# Minibinder replacements against a phage gp6-like connector protein

The starting design was a helical minibinder of 83 residues, modelled against the phage gp6-like head-tail connector protein from Oscillospiraceae. It sat mainly on the target's last helix and the C-terminal tail that follows. All structures and binding effects described here came from predicted complexes and the scoring of their interfaces, and none was measured.

Target sequence: MDRTSELEKVYRQLPDITDDDKLIVNDLYDDCYNIALEKSNRKTGQETSALLAIIRGTTIAAYNKRGDEGMTGSTTGGQSFSYQDLEDQLTKRILGANLRVYRL

Starting binder sequence: SSLTPEERAELQRFMNKMSEVYDGKNYSSEPQDELQRELKGLSSGVKRRLREALREGSQSDDYEETVNINPSAFIAVMRRLLQ

Predicted complex (target, then binder):
Amino acid sequence: MDRTSELEKVYRQLPDITDDDKLIVNDLYDDCYNIALEKSNRKTGQETSALLAIIRGTTIAAYNKRGDEGMTGSTTGGQSFSYQDLEDQLTKRILGANLRVYRL
Amino acid sequence: SSLTPEERAELQRFMNKMSEVYDGKNYSSEPQDELQRELKGLSSGVKRRLREALREGSQSDDYEETVNINPSAFIAVMRRLLQ
Repeated sequence: MDRTSELEKVYRQLPDITDDDKLIVNDLYDDCYNIALEKSNRKTGQETSALLAIIRGTTIAAYNKRGDEGMTGSTTGGQSFSYQDLEDQLTKRILGANLRVYRL
Repeated sequence: SSLTPEERAELQRFMNKMSEVYDGKNYSSEPQDELQRELKGLSSGVKRRLREALREGSQSDDYEETVNINPSAFIAVMRRLLQ
């Protein structure tokens, strides 16, 4: 899938995002994308729409958690996503959606 | 089914392991990597029957001899072969 097209889908779900914050989203997306390929045992070009949706959703969740502490309200949990948190979240979502491929 | 008794036992053990991984709360990669190694290690007779039942051709992803297998569908196929 086209990376630019996927990022535009992410930006549309982040109303108020600034150009500077888009750079943060881009980095989160690239991390999520690479982790998702690894955890689903896939290569570039083997993405499915379901896998891409998980990548976008995890990117949005990580971005939103990053911002909560700097603004006003507390959130349940109040955690920022580390790289390990991205791996854990993506692993759970990918395995829960049965998106890991197996090879005979 | 034309699986031999040994092939049936082999497939049953693999299906049980895969079912445990996907029914459990363990979302780590290591059990999944082990399943992949065990799948590759199944006898050629078992793999032939699995390939036939799964309708060869991950045609959308056919860059190698990969069968693109949804785990739930895979478990259902194995269960049917073992009936």

Binder residues Met18, Tyr22, Gln32, Leu35, Gln36 and Leu39 surrounded Tyr102 in the target's tail, while the binder's second and third helices met the terminal Leu104. Binder Asp33 formed a salt bridge with target Arg100, and binder Tyr27 lay against Lys92 and Leu95 of the target helix.

## 1. Leu39Ile and Leu50Tyr

Binder Leu39, in helix 2, touched target Tyr102 and Leu104, and binder Leu50, in helix 3, also touched Leu104. Predicted affinity decreased when both were replaced, so the starting sequence remained the working design.

The new side chains kept the same partners. Elsewhere, binder Ile69 gained contacts with the tail, but binder Met18 lost Tyr102. The altered shapes may have shifted the tail, though neither replacement was tested alone.

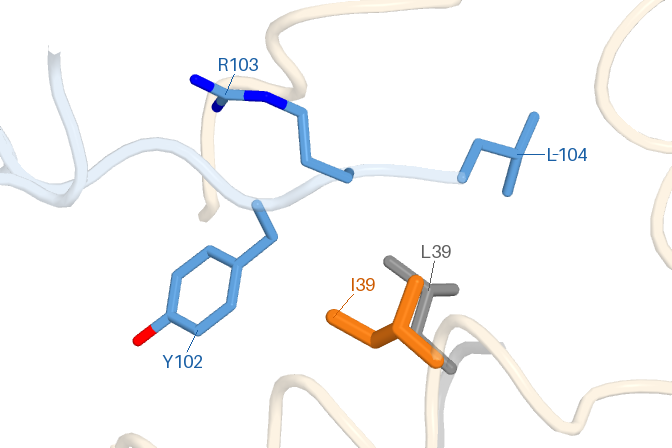
Leu39Ile beside target Tyr102, Arg103 and Leu104, with the old side chain gray, the new one orange and target residues blue. These views use one predicted model apiece and draw its polar contacts as dashes; the text follows the consensus of the predictions, so the two can differ.

## 2. Gln36Ile and Glu64Gln

In helix 2, binder Gln36 rested against target Tyr102 and Arg103 and hydrogen-bonded to the Arg103 backbone. Binder Glu64, in a loop, had no consistent partner. The mutant was far inferior by the score and was dropped.

It could not be placed reliably on the target, so its contacts are unknown. Isoleucine lacks glutamine's hydrogen-bonding amide, a plausible cause, although Glu64Gln may have contributed.

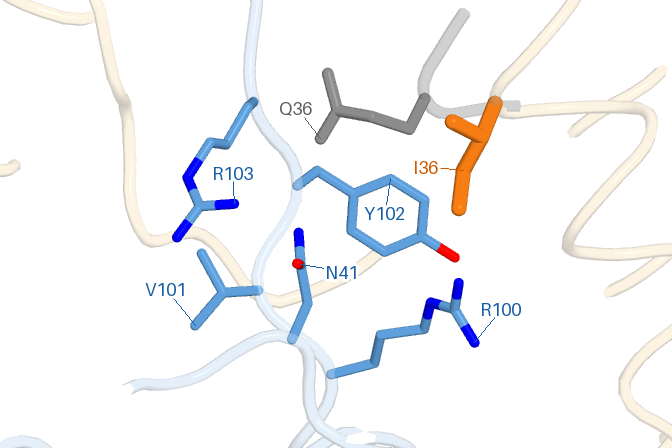
Gln36Ile with target Asn41 and Arg100 through Arg103.

## 3. Gln32Leu

Binder Gln32, in helix 2, contacted target Leu95 and Arg100 and hydrogen-bonded to Tyr102. With leucine there, predicted binding was essentially unchanged, and glutamine stayed.

Leu32 still touched Leu95 and used its backbone to bond to Arg100, while the bond to Tyr102 disappeared. These changes may have offset one another.

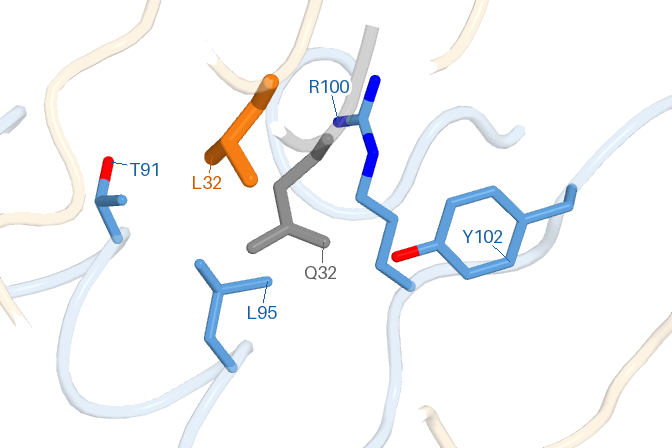
Gln32Leu among target Thr91, Leu95, Arg100 and Tyr102.

## 4. Ser28Gln

The binder's loop residue Ser28 only grazed target Thr91 and Leu95. The predicted effect of replacing it was neutral, and the mutant was not adopted.

Gln28 merely brushed Leu95, suggesting that its extra length found no useful partner.

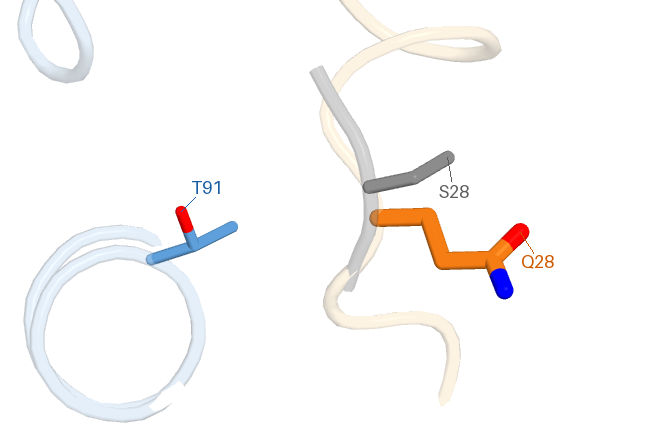
Ser28Gln near target Thr91.

## 5. Met18Trp and Ile69Phe

Binder Met18, in helix 1, leaned on target Tyr102, while binder Ile69, in a loop, skimmed Arg100 through Tyr102. The mutant was about level with the working design by the score, so neither replacement was kept.

Both new rings met Tyr102. Phe69 also touched target Leu104, and the binder loop gained backbone hydrogen bonds to the tail. The contacts do not explain why these additions brought no net benefit.

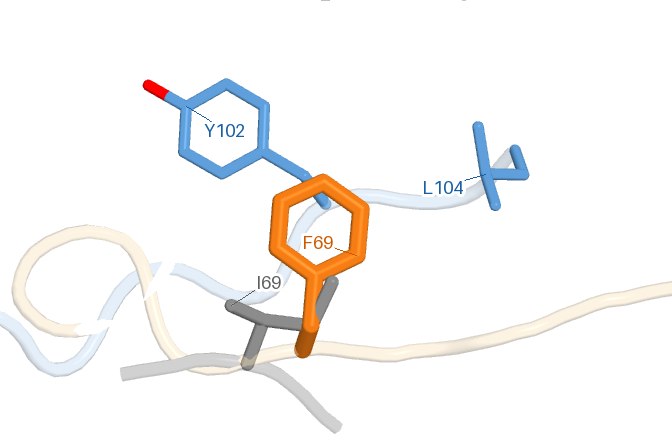
Ile69Phe beside target Tyr102 and Leu104.

## 6. Leu35Phe

Binder Leu35 sat against target Tyr102 from helix 2. Phenylalanine reduced predicted binding and was discarded.

Phe35 still reached Tyr102, but binder Met18 no longer did, and binder Gln32 lost its packing against target Arg100. The larger ring probably crowded its neighbours.

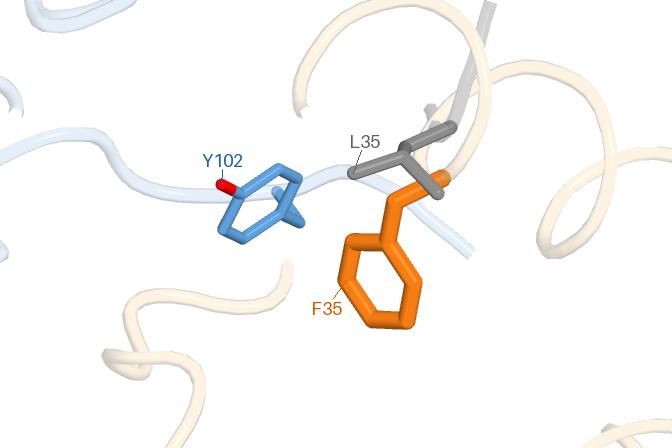
Leu35Phe next to target Tyr102.

## 7. Ser29Glu and Asn70Glu

Binder Ser29, in helix 2, hydrogen-bonded to target Lys39, and the binder's loop residue Asn70 made slight contact with target Asn98. Predicted affinity increased, and both glutamates entered the working design.

Glu29 formed salt bridges with target Lys39 and Arg100 and lay against Thr91 and Leu95. Glu70 paired with target Arg42. Matching these basic residues with acidic side chains likely outweighed the loss of binder Gln32's bond to target Tyr102, though each glutamate's share is unknown.

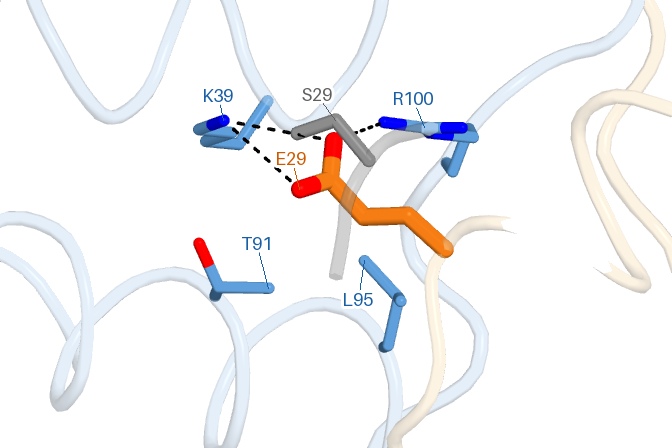
Ser29Glu with target Lys39, Thr91, Leu95 and Arg100.

## 8. Thr66Gly

Binder Thr66, in a loop, rested on target Arg103. Removing its side chain left predicted binding about the same, and the working design kept threonine.

Gly66 only just reached target Leu104, while binder Ile69 gained contact with target Tyr102. The threonine contact appeared dispensable.

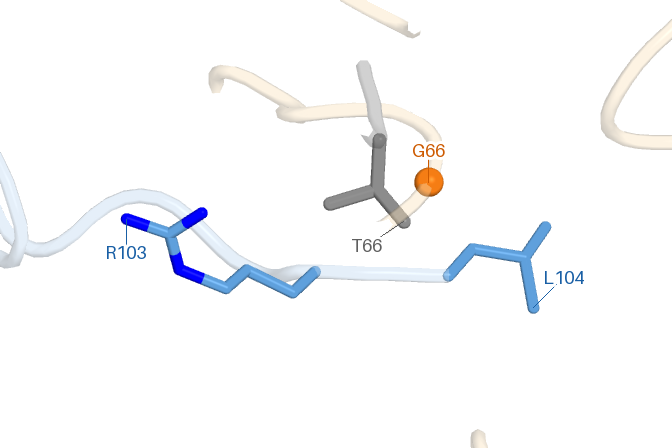
Thr66Gly near target Arg103 and Leu104.

## 9. Met18Phe

Binder Met18 was part of the pocket around target Tyr102. The predicted effect of phenylalanine was strongly positive, and it was carried forward.

Phe18 kept the Tyr102 contact as its surroundings rearranged. Binder Tyr22 and Leu39 left that ring, Tyr22 bonded through its backbone to target Asn98, and binder Gln32 bonded to the backbone of target Leu95. A rigid ring of moderate size may fit here better than flexible methionine. The larger tryptophan had given no gain, but was tried only alongside Ile69Phe.

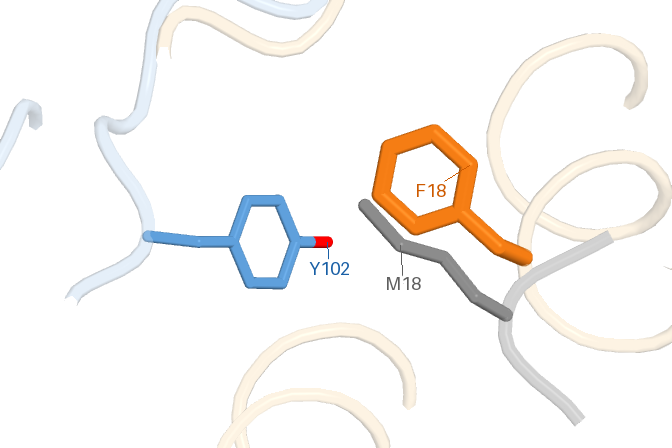
Met18Phe beside target Tyr102.

## 10. Tyr27Leu and Asn68Ala

In the binder's loops, Tyr27 lay on target Lys92 and Gly96, while Asn68 touched target Val101 and hydrogen-bonded to Arg103. This mutant proved inferior by the score and was set aside.

Leu27 retained only Lys92, Ala68 retained only Val101, and binder Gln32 parted from target Leu95. The smaller surface at position 27, the missing amide at 68, or both could account for the decline.

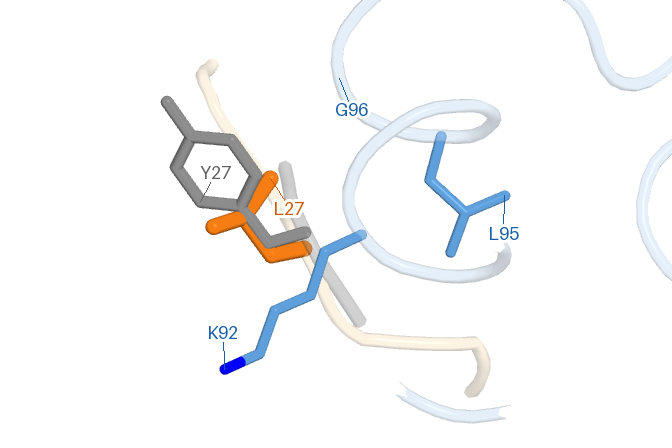
Tyr27Leu with target Lys92, Leu95 and Gly96.

## 11. Asp33Val and Glu70Lys

Binder Asp33, in helix 2, and Glu70, in a loop, formed salt bridges with target Arg100 and Arg42, respectively. Predicted affinity decreased sharply, so both acids were retained.

Val33 scarcely reached Arg100, and Lys70 found no stable partner. Losing both bridges and bringing a positive charge toward a basic surface probably caused the drop, although the two replacements cannot be separated.

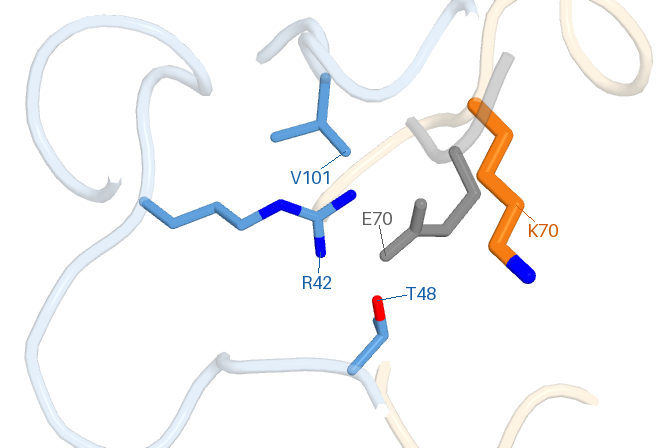
Glu70Lys with target Arg42, Thr48 and Val101.

## 12. Thr66Gly and Phe74Leu

Binder Thr66 still touched target Arg103, whereas binder Phe74, in helix 4, had no regular contact with the target. Predicted binding was improved, and the pair joined the working design.

Leu74 reached target Tyr102, while Gly66 hardly met the tail. Binder Leu39 regained Tyr102, binder Lys40 met target Leu104, and binder Asn68 bonded to target Gln46. Thr66Gly alone had been neutral, which points to better packing by Leu74, but that test preceded Phe18 and a joint effect remains possible.

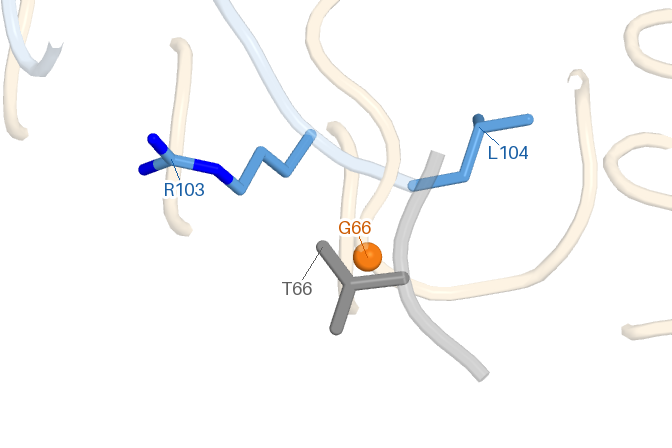
Thr66Gly alongside target Arg103 and Leu104.

## 13. Tyr22Phe and Ile69Lys

Binder Tyr22, in helix 1, touched target Asn98 and bonded to it through the backbone. Binder Ile69 now lay along target Tyr102, Arg103 and Leu104, sharing a backbone hydrogen bond with Tyr102. The predicted effect was strongly negative, and the working design stood.

Phe22 kept the bond to Asn98, but Lys69 left the tail and only grazed target Arg42 and Thr48. Binder Phe18 also lost Tyr102. A charge in a nonpolar position seems the likelier cause, though Tyr22Phe may have played a part.

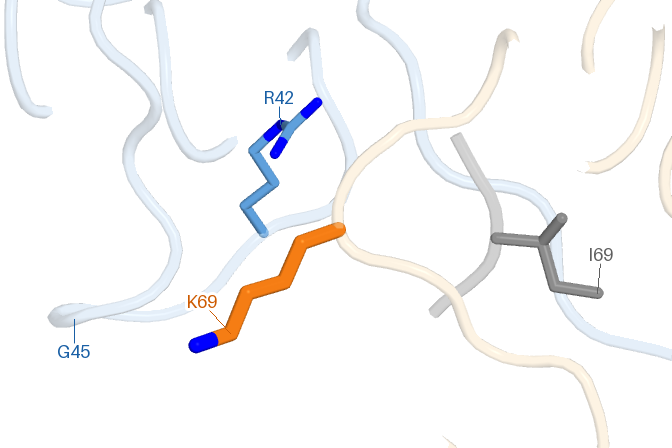
Ile69Lys with target Arg42 and Gly45, the old binder superimposed on the new pose.

## 14. Glu29Asn and Ile69Ala

Binder Glu29 bridged to target Lys39 and Arg100 and touched Thr91 and Leu95, while binder Ile69 lined the tail. The mutant's predicted binding was reduced, and it was not pursued.

Asn29 made only a hydrogen bond to Arg100. Ala69 preserved the backbone bond to target Tyr102 but lost the side-chain packing. Both the missing charge and the missing bulk plausibly mattered.

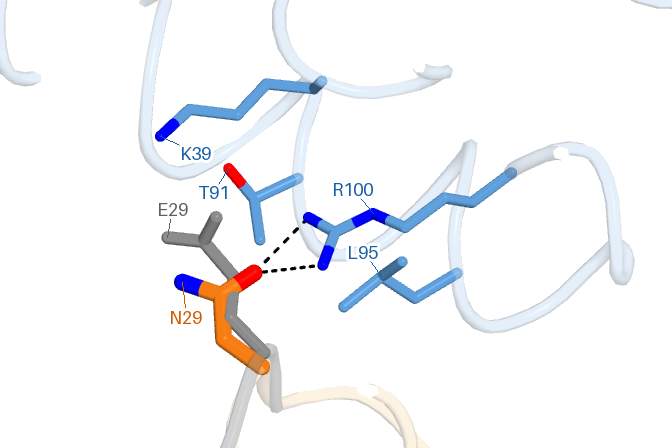
Glu29Asn with target Lys39, Thr91, Leu95 and Arg100.

## 15. Gln32Lys and Ile69Phe

Binder Gln32 touched target Leu95, and binder Ile69 contacted target Tyr102 through Leu104. By the score, the mutant was markedly inferior, and neither replacement was retained.

Lys32 lay against Leu95 and target Arg100, while binder Glu29 lost its packing on that arginine. Phe69 kept the backbone bond but packed only against Leu104. Repulsion between Lys32 and Arg100 is one possible reason. Phe69, tolerated earlier alongside Trp18, may also have fitted the rearranged pocket less well.

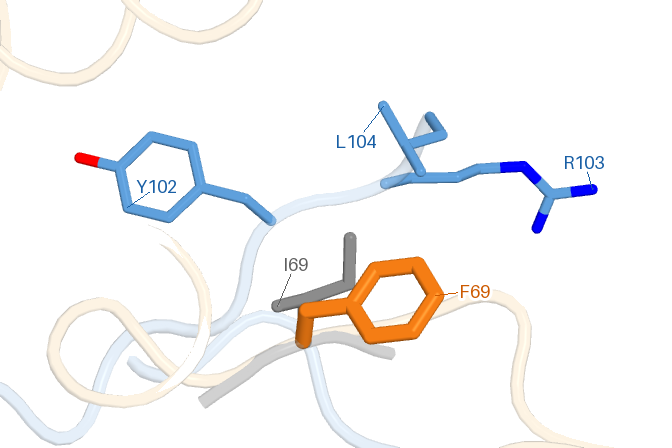
Ile69Phe with target Tyr102, Arg103 and Leu104.

## 16. Leu39Asn and Lys40Arg

In the binder's helix 2, Leu39 contacted target Tyr102 and Leu104, and its neighbour Lys40 also met Leu104. Predicted affinity decreased greatly, leaving the working design as it was.

Asn39 touched and hydrogen-bonded to Tyr102 but lost Leu104, as did binder Lys47. Arg40 had no lasting contact. New polar bonds apparently could not make up for the lost packing around Leu104, although neither replacement was isolated.

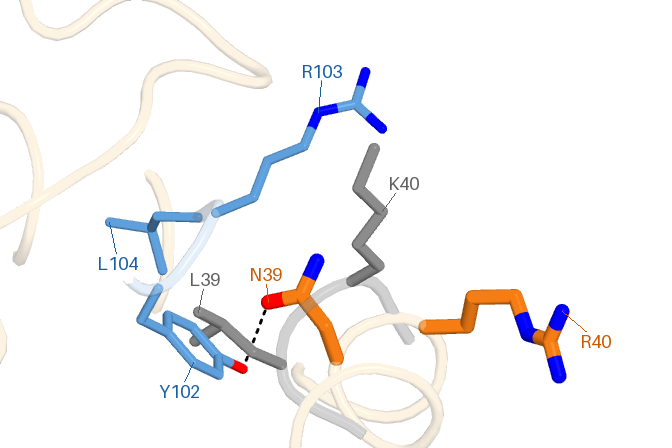
Leu39Asn and Lys40Arg with target Tyr102, Arg103 and Leu104.

## The final design

The best design was mutant 12, which carried Met18Phe, Ser29Glu, Thr66Gly, Asn70Glu and Phe74Leu. It was far superior to the starting design by the score, and its interface was predicted with confidence.

Final binder sequence: SSLTPEERAELQRFMNKFSEVYDGKNYSEEPQDELQRELKGLSSGVKRRLREALREGSQSDDYEEGVNIEPSALIAVMRRLLQ

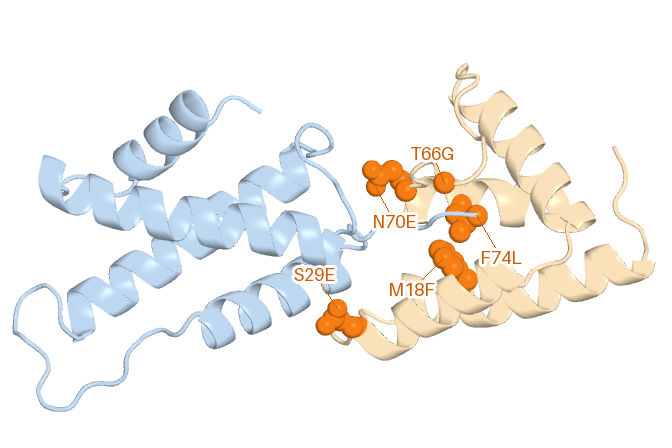
The whole final complex, with the target pale blue, the binder pale orange and side chains that differ from the start as orange spheres.

## What this target wants from a binder

The predictions favor a closely fitted, largely nonpolar pocket for target Tyr102 and Leu104. Phenylalanine at binder position 18 had the clearest individual support. Binder leucines at 35, 39, 50 and 74 and isoleucine at 69 completed the preferred lining.

Around that pocket, they favor acidic side chains at binder positions 29, 33 and 70, facing target Lys39, Arg100 and Arg42. They also favor keeping the binder's hydrogen-bonding amides at 36 and 68 and its tyrosine at 27, although the evidence for all these positions came from paired replacements. Binder positions 28 and 66 appeared tolerant, and 32 accepted leucine.

The changes to avoid are those that accompanied reduced predicted binding: aromatic bulk at binder positions 35 or 50, isoleucine or asparagine at 39, a very small or charged side chain at 69, loss of those acids or amides, and lysine at 32 or 70 near the target's arginines.